# Side-chain swaps in a minibinder against a YCII-related protein

The target is a YCII-related domain-containing protein from Pirellulales.

Target sequence: MRYVCLGYMDAPAWKLLPLAERGAFRDECRGYAELLAKAGHVVACEALDCEENAATLRLHHGAAAVEPGCLVGGGRTTLRGMLVIEASDMNHAIQLMARHPVVQRGGSVEVRPAATWETTGRVDGGEKSLRKPAGAVEAGRFRSTNS

Starting binder: GRPLRIEFGRDEEGNLVPVNGGHPWFARVLSGAASPTAYLIAAALLVEALEEDPELSEEEREAIRRWMRRIAEAMGLSVEEAERRARELIEEIR

The two are predicted to dock like this:
């Protein structure tokens, strides 16, 4: 079964880290993802750019509105990255994330089962799992054309 | 898929250095700016390679052992204790 794991850090604490320390943290996360991948658990892994480079889109009074910045964690917490993992059940997924650098440094990981798009009684697998769920659409960037 | 294998590069002096997909993160982890978590992750990657990859050359194995000694020293542990903690992590994520 697939689980989406969202990594959060305390936003004030993150902003106080020197760039070298942020780089070291990113390297720790990459190394942990590699360990999980070698064990066959990683489906997808993305580290996020700084929240100042995000955009939040919504409908406001019947018109599309785009606001600079992130929605989730825009106050107290900052979303730093995402892992999609393969695990046998929720307890296993939690066990796989317990030693993640985010958790070890006092952050938090939200673990949530992936929803299925299929009603044929077959859950995520084969070529059907290759279709993009609505949440898997590649996001555009403020500063670049579609790349 | 296929098991991922540890990769090696060479430093300016020609010594074998473990890398990850050409990324210098092992070097950055071991340069002394790393957290205890980073050392443990690096140790786990090295221990797994040493135990699970029968195709490592003797030069590659010696490079791994050198880096394990450096990691253990940075952690304030014996090599044996660093390896034990690395194996615990490997088992926790199996």
């Amino acid at each position: 079964m697939r689980y989406v794991c969202l990594g959060y850090m305390d936003a004030p604490a993150w902003k106080l880290l020197p760039l070298a320390e942020r780089g070291a943290f990113r390297d720790e996360c990459r190394g942990y993802a590699e360990l999980l991948a070698k064990a066959g658990h990683v489906v997808a892994c993305e580290a996020l750019d700084c929240e100042e480079n995000a955009a939040t889109l919504r409908l406001h009074h019947g018109a599309a509105a785009v606001e600079p910045g992130c929605l989730v964690g825009g106050g107290r917490t900052t979303l730093r990255g995402m892992l999609v993992i393969e695990a046998s059940d929720m307890n296993h997924a939690i066990q796989l994330m317990a030693r993640h650098p985010v958790v070890q440094r006092g952050g938090s990981v939200e673990v949530r089962p992936a929803a299925t798009w299929e009603t044929t009684g077959r859950v995520d697998g084969g070529e059907k799992s290759l279709r993009k769920p609505a949440g898997a659409v590649e996001a555009g960037r403020f500063r670049s054309t579609n790349s | 898929g296929r098991p991922l294998r540890i990769e090696f590069g060479r430093d300016e002096e020609g010594n074998l250095v473990p890398v990850n997909g050409g990324h210098p993160w092992f070097a950055r982890v071991l340069s002394g700016a790393a957290s205890p978590t980073a050392y443990l992750i690096a140790a786990a990657l090295l221990v797994e390679a040493l135990e699970e990859d029968p195709e490592l050359s003797e030069e590659e194995r010696e490079a791994i052992r050198r880096w394990m000694r450096r990691i253990a020293e940075a952690m304030g542990l014996s090599v044996e204790e660093a390896e034990r903690r690395a194996r615990e992590l490997i088992e926790e994520i199996r």

Every structure and outcome here comes from computation, and none has been measured in an experiment.

## 1. Glu48Arg

Glu48, in the binder's second helix, only grazes Leu35 and Lys38 of the target. What happens when it becomes arginine?

Prediction: The mutant is expected to be a much weaker binder, and it cannot be placed reliably on the target. A positive charge beside the target's Lys38 may be repelled. The starting design remains the baseline.

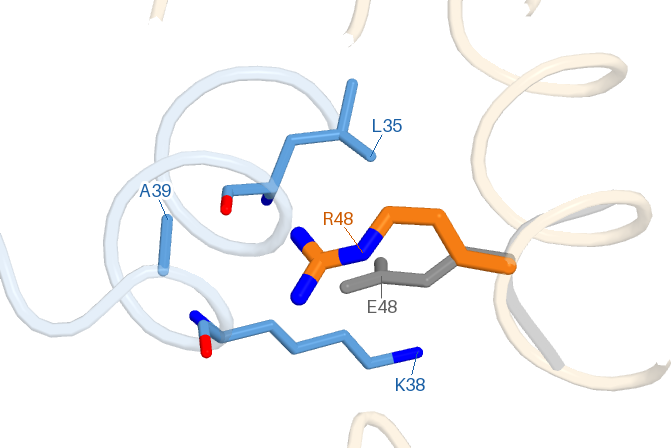
Glu48Arg overlaid near target Leu35, Lys38 and Ala39, with the old side chain gray, the new one orange and target residues blue. Each close-up shows one of several predicted models, with close polar atoms joined by dashes; the text follows the consensus of the predictions, so the two can differ.

## 2. Gly1Tyr

Gly1, at the tip of the binder's opening loop, has no lasting contact with the target. How does tyrosine fare there?

Prediction: The predicted effect is positive, and this mutant becomes the baseline. Tyr1 hydrogen-bonds to target Glu34 and rests against Ala37 and Val42. The binder's Pro3 now meets target Ala37 and Lys38, and its Leu4 gains a backbone hydrogen bond with Glu34. With a ring for packing and a hydroxyl for bonding, tyrosine probably anchors the loop.

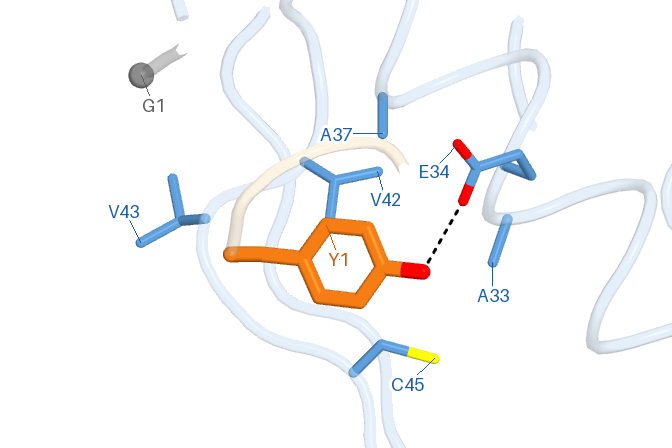
Gly1Tyr with target Glu34, Ala37, Val42 and their neighbors.

## 3. Ser31Glu

Ser31, in the binder's first helix, does not engage the target. Does a negative charge here matter?

Prediction: Expected binding is about the same, so the baseline keeps serine. Glu31 makes no lasting contact either, and the charge is probably too distant to count.

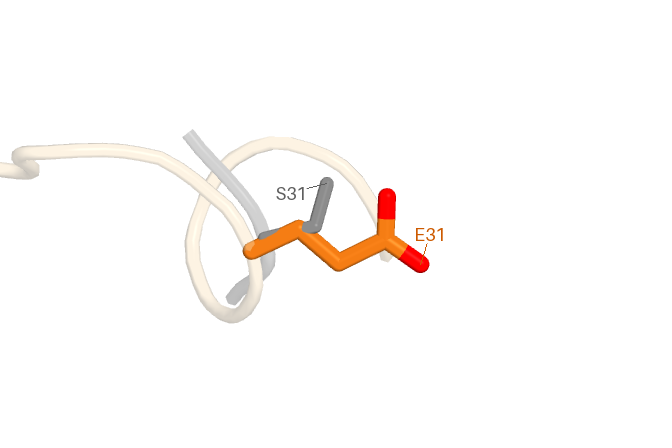
Ser31Glu, with no target residue near enough to be drawn.

## 4. Leu40Trp

Leu40, in the binder's second helix, brushes target Arg99. What does a much larger aromatic side chain do?

Prediction: The predicted effect is neutral, and leucine stays. Tryptophan can stack against arginine, but Trp40 finds no regular partner on the target, so its extra surface apparently goes unused.

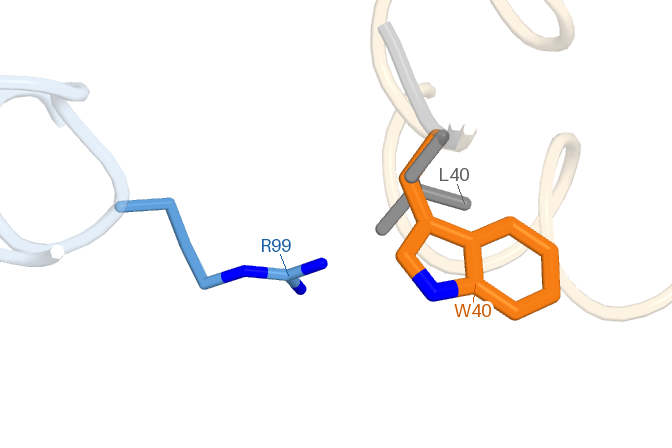
Leu40Trp with target Arg99.

## 5. Asn20Leu and Arg94Asn

In the baseline, Asn20 in the binder's second strand lightly touches target Arg30. Arg94, at the binder's C-terminus, skims target Ala39, His41 and His92. What follows from swapping both?

Prediction: This mutant is expected to be a stronger binder, and both swaps are carried forward. Leu20 grazes target Glu34, while Asn94 has the same faint contacts as the arginine. The binder's Leu45 trades target Gly31 for Lys38. These small changes do not explain the gain, and neither swap can be credited alone.

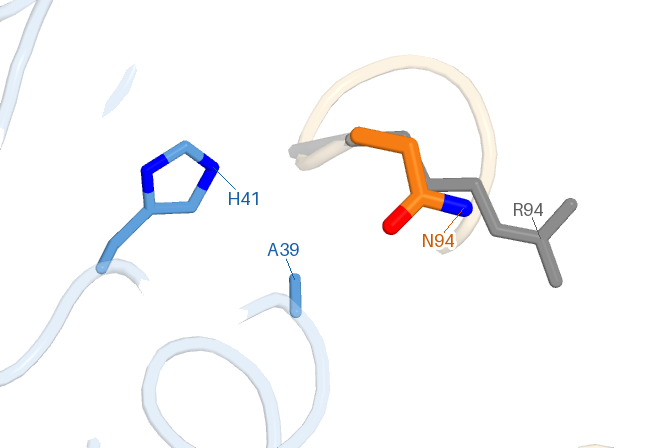
Arg94Asn with target Ala39 and His41.

## 6. Trp25Thr and Ala44Trp

Trp25, in the binder's first helix, lies against target Asp27 and Gly31 and hydrogen-bonds to the Asp27 backbone. Ala44, in the second helix, touches target Leu35. What if the first shrinks and the second grows?

Prediction: The predicted effect is strongly negative, with no dependable model of the complex, and both swaps are dropped. Glycine leaves an open patch on the target helix that a flat ring can cover and threonine probably cannot. Trp44 may also crowd target Leu35. Either swap could be responsible.

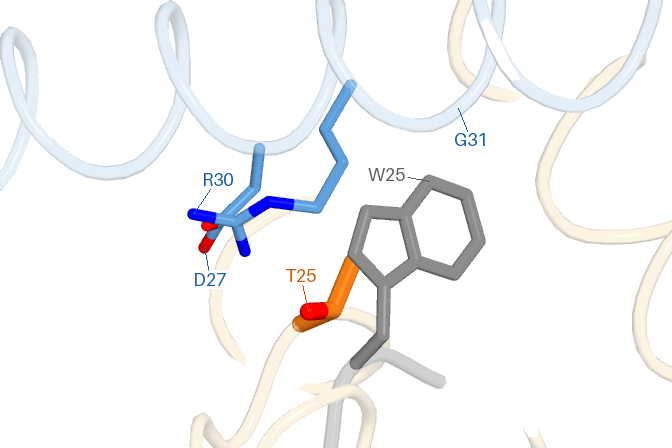
Trp25Thr with target Asp27, Arg30 and Gly31.

## 7. Ala27Ser, Ala33Asp and Glu92Leu

The binder's Ala27, in the first helix, is free of the target, while Ala33, in a loop, touches target Glu21. Glu92, in the fourth helix, has a salt bridge with target Arg99 and a backbone hydrogen bond with Gln95. How does the triple mutant compare?

Prediction: It is expected to be a stronger binder and becomes the baseline. Ser27 and Asp33 make no lasting target contacts. Leu92 gives up both polar links and lies against target Arg99, whose long hydrocarbon stem can suit a nonpolar partner. The binder's Leu45 loses contact with target Glu34, and its Glu48 loosens from Lys38. This mutant alone cannot show which swap helps.

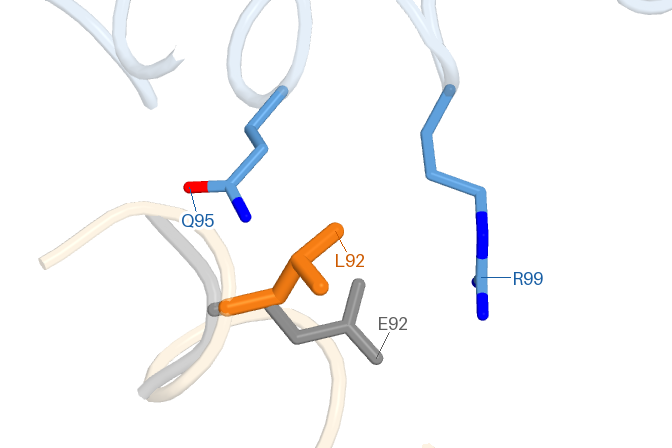
Glu92Leu with target Gln95 and Arg99.

## 8. Tyr1Gly, Ile93Val and Asn94Arg

The binder's Tyr1 holds target Glu34, Ala37 and Val42. Ile93, in the fourth helix, nestles against target Tyr32, Leu35 and Leu36 and has a backbone hydrogen bond with His41. Asn94 skims target Ala39, His41 and His92. What comes of changing both ends of the chain?

Prediction: A much weaker binder is expected, so the baseline stands. Gly1 loses the tyrosine's contacts, Val93 keeps the isoleucine's partners, and Arg94 makes a backbone hydrogen bond with target His92. Target Leu35 gains contact with the binder's Leu89 but loses Ile41. Given mutant 2, removing the tyrosine probably contributes, though the other swaps may too.

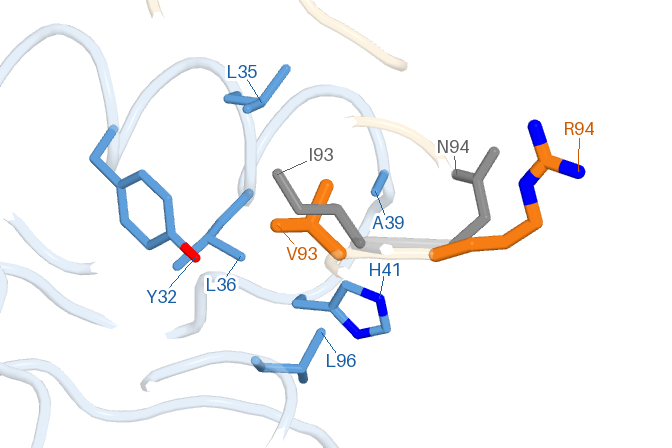
Ile93Val and Asn94Arg with target Tyr32, Leu35, Leu36, His41 and their neighbors.

## 9. Val19Glu and Thr37Val

Val19, in the binder's second strand, has no regular target contact. Thr37, in the second helix, sits against target Pro101 and Gln104. How does this pair of swaps fare?

Prediction: The predicted effect is large and negative, and neither is kept. The binder shifts on the target, with Val37 retaining Gln104 but losing Pro101, and Glu19 finding no partner. Glutamate could unsettle the strand, or the threonine hydroxyl could matter, but the pair does not separate these possibilities.

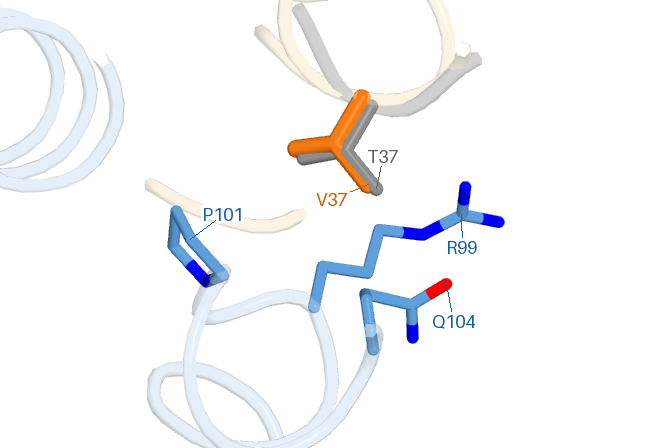
Thr37Val with target Arg99, Pro101 and Gln104.

## 10. Arg5Lys, Arg28Met and Ala44Ile

Arg5, in the binder's opening loop, grazes target Lys38. Arg28, in the first helix, forms a salt bridge with target Asp27, and Ala44 touches target Leu35. What do these swaps do together?

Prediction: The mutant is expected to be a far weaker binder, and its position on the target is uncertain. The baseline is unchanged. Methionine cannot form the salt bridge, and isoleucine may be too bulky beside target Leu35. Lysine preserves the charge at position 5 and seems the mildest change, but blame cannot be assigned.

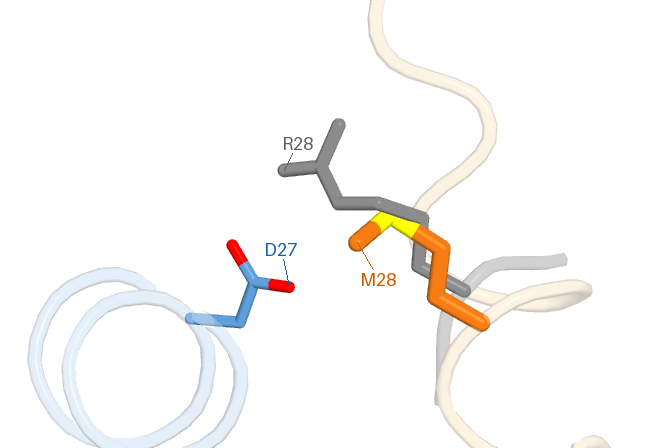
Arg28Met overlaid beside target Asp27.

## 11. Glu48Leu

The binder's Glu48 makes only glancing contact with target Lys38. What if it becomes nonpolar?

Prediction: There is no appreciable predicted effect, and glutamate stays. Leu48 settles against target Lys38. The negative charge thus seems dispensable, which suggests that mutant 1 suffers from arginine's positive charge or length.

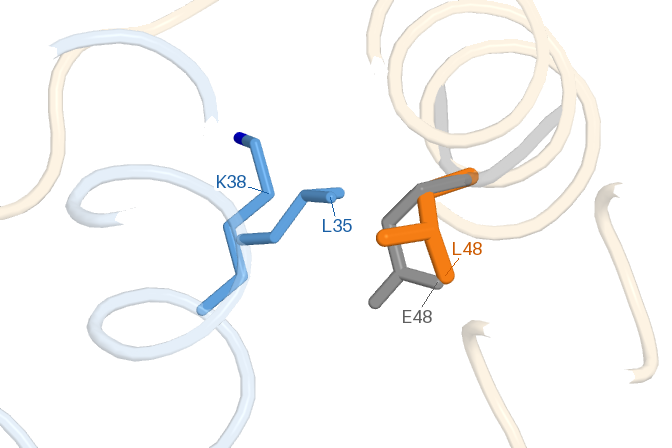
Glu48Leu with target Leu35 and Lys38.

## 12. Leu92Glu

The binder's Leu92 rests against target Arg99. What happens when glutamate returns by itself?

Prediction: The predicted effect is negative, so leucine is retained. Glu92 restores the salt bridge with target Arg99 and the backbone hydrogen bond with Gln95, and the binder's Glu48 sits closer to target Lys38. An exposed salt bridge competes with water and may be worth less here than nonpolar packing. This single reversal suggests that Glu92Leu contributes to the gain in mutant 7.

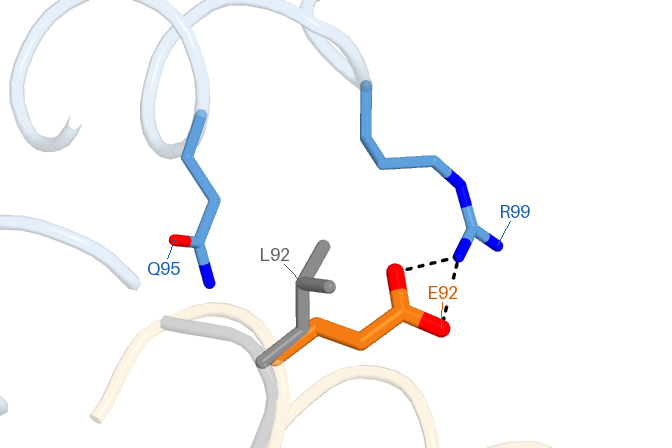
Leu92Glu with target Gln95 and Arg99.

## 13. Leu45Ile and Glu48Ala

In the binder's second helix, Leu45 lies against target Leu35, and Glu48 brushes target Lys38. How do isoleucine and alanine compare?

Prediction: This mutant is expected to be a much weaker binder and is set aside. Ile45 touches target Gly31 as well as Leu35, and Ala48 still brushes Lys38, so the contacts offer little explanation. Isoleucine branches close to the backbone and may fit the helix less well, or alanine may cover too little surface.

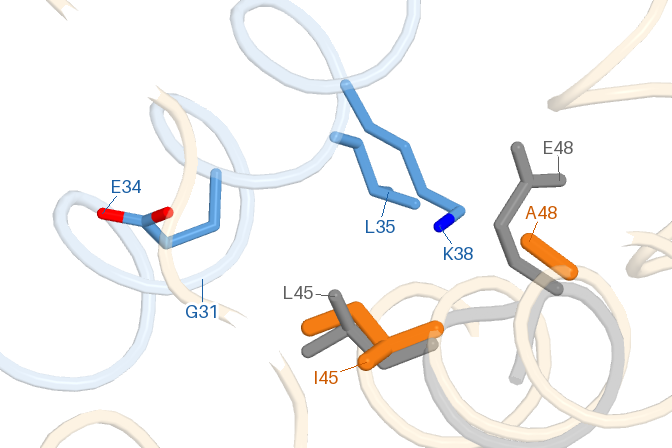
Leu45Ile and Glu48Ala with target Gly31, Glu34, Leu35 and Lys38.

## 14. Ile41Met and Ala44Val

Ile41, in the binder's second helix, fits against target Gly31, Tyr32 and Leu35. Nearby, Ala44 also meets Leu35. What results from swapping these for other nonpolar residues?

Prediction: The predicted effect is sharply negative, and the baseline holds. Met41 keeps target Gly31 and Tyr32 but exchanges Leu35 for Glu28, while Val44 still touches Leu35. The binder's Tyr1 and Leu4 lose hydrogen bonds with target Glu34, and its Pro3 leaves Ala37. New links, including binder His23 to target Glu34 and binder Glu48 to target Lys38, apparently do not compensate. Altered central packing may loosen the opening loop.

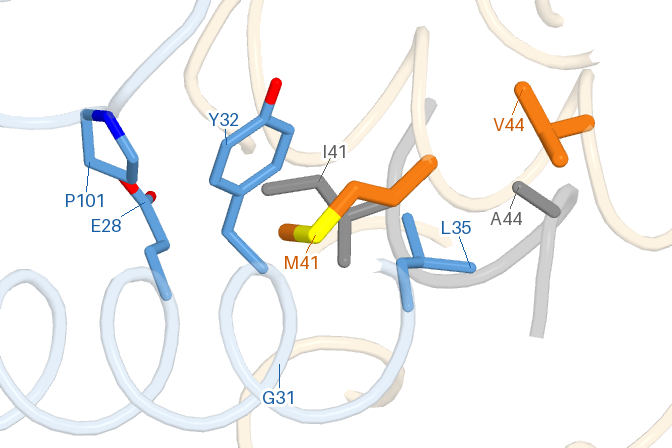
Ile41Met and Ala44Val with target Glu28, Gly31, Tyr32, Leu35 and Pro101.

## 15. Thr37Val

The binder's Thr37 contacts target Pro101 and Gln104. What does valine do here without an accompanying swap?

Prediction: A far weaker binder is expected, and threonine stays. Val37 keeps both partners, and the binder's Glu48 draws closer to target Lys38, so the contacts do not account for the loss. The two side chains have similar shapes, which points to the hydroxyl, perhaps as support for the start of the helix. This swap could be enough to explain mutant 9.

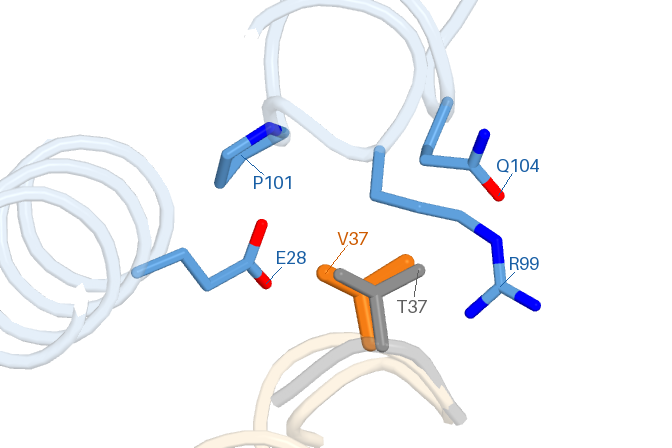
Thr37Val with target Glu28, Arg99, Pro101 and Gln104.

## The best design and what the target favors

Mutant 7 is the best overall, carrying Gly1Tyr, Asn20Leu, Ala27Ser, Ala33Asp, Glu92Leu and Arg94Asn. It is expected to be a much stronger binder than the starting design, and its interface is modelled with confidence.

Final binder: YRPLRIEFGRDEEGNLVPVLGGHPWFSRVLSGDASPTAYLIAAALLVEALEEDPELSEEEREAIRRWMRRIAEAMGLSVEEAERRARELIELIN

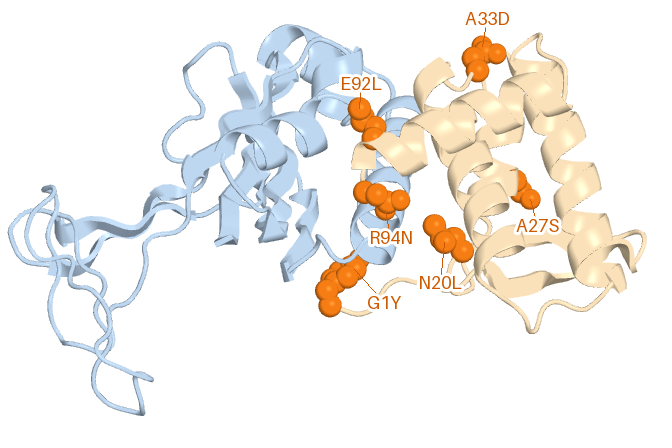
The final complex, with the target pale blue, the binder pale orange and side chains that differ from the start shown as orange spheres.

The predictions favor a close nonpolar fit around target Gly31, Tyr32, Leu35 and Leu36, supplied by the binder's Ile41, Ala44, Leu45 and Ile93. Beside this patch, the binder's Trp25 covers target Gly31, Arg28 pairs with target Asp27, and Ser35 hydrogen-bonds to target Glu28. Every mutant that enlarges Ala44 or replaces Ile41, Leu45, Ile93, Trp25 or Arg28 is predicted to bind much more weakly, although each carries other swaps too.

Single swaps give the clearest guidance. The predictions favor tyrosine at binder position 1 to reach target Glu34, Ala37 and Val42, threonine over valine at 37 beside target Pro101 and Gln104, and leucine over glutamate at 92 against target Arg99. Glutamate at 31 and tryptophan at 40 bring no predicted benefit. At binder position 48, next to target Lys38, the predictions accept glutamate or leucine and weigh heavily against arginine.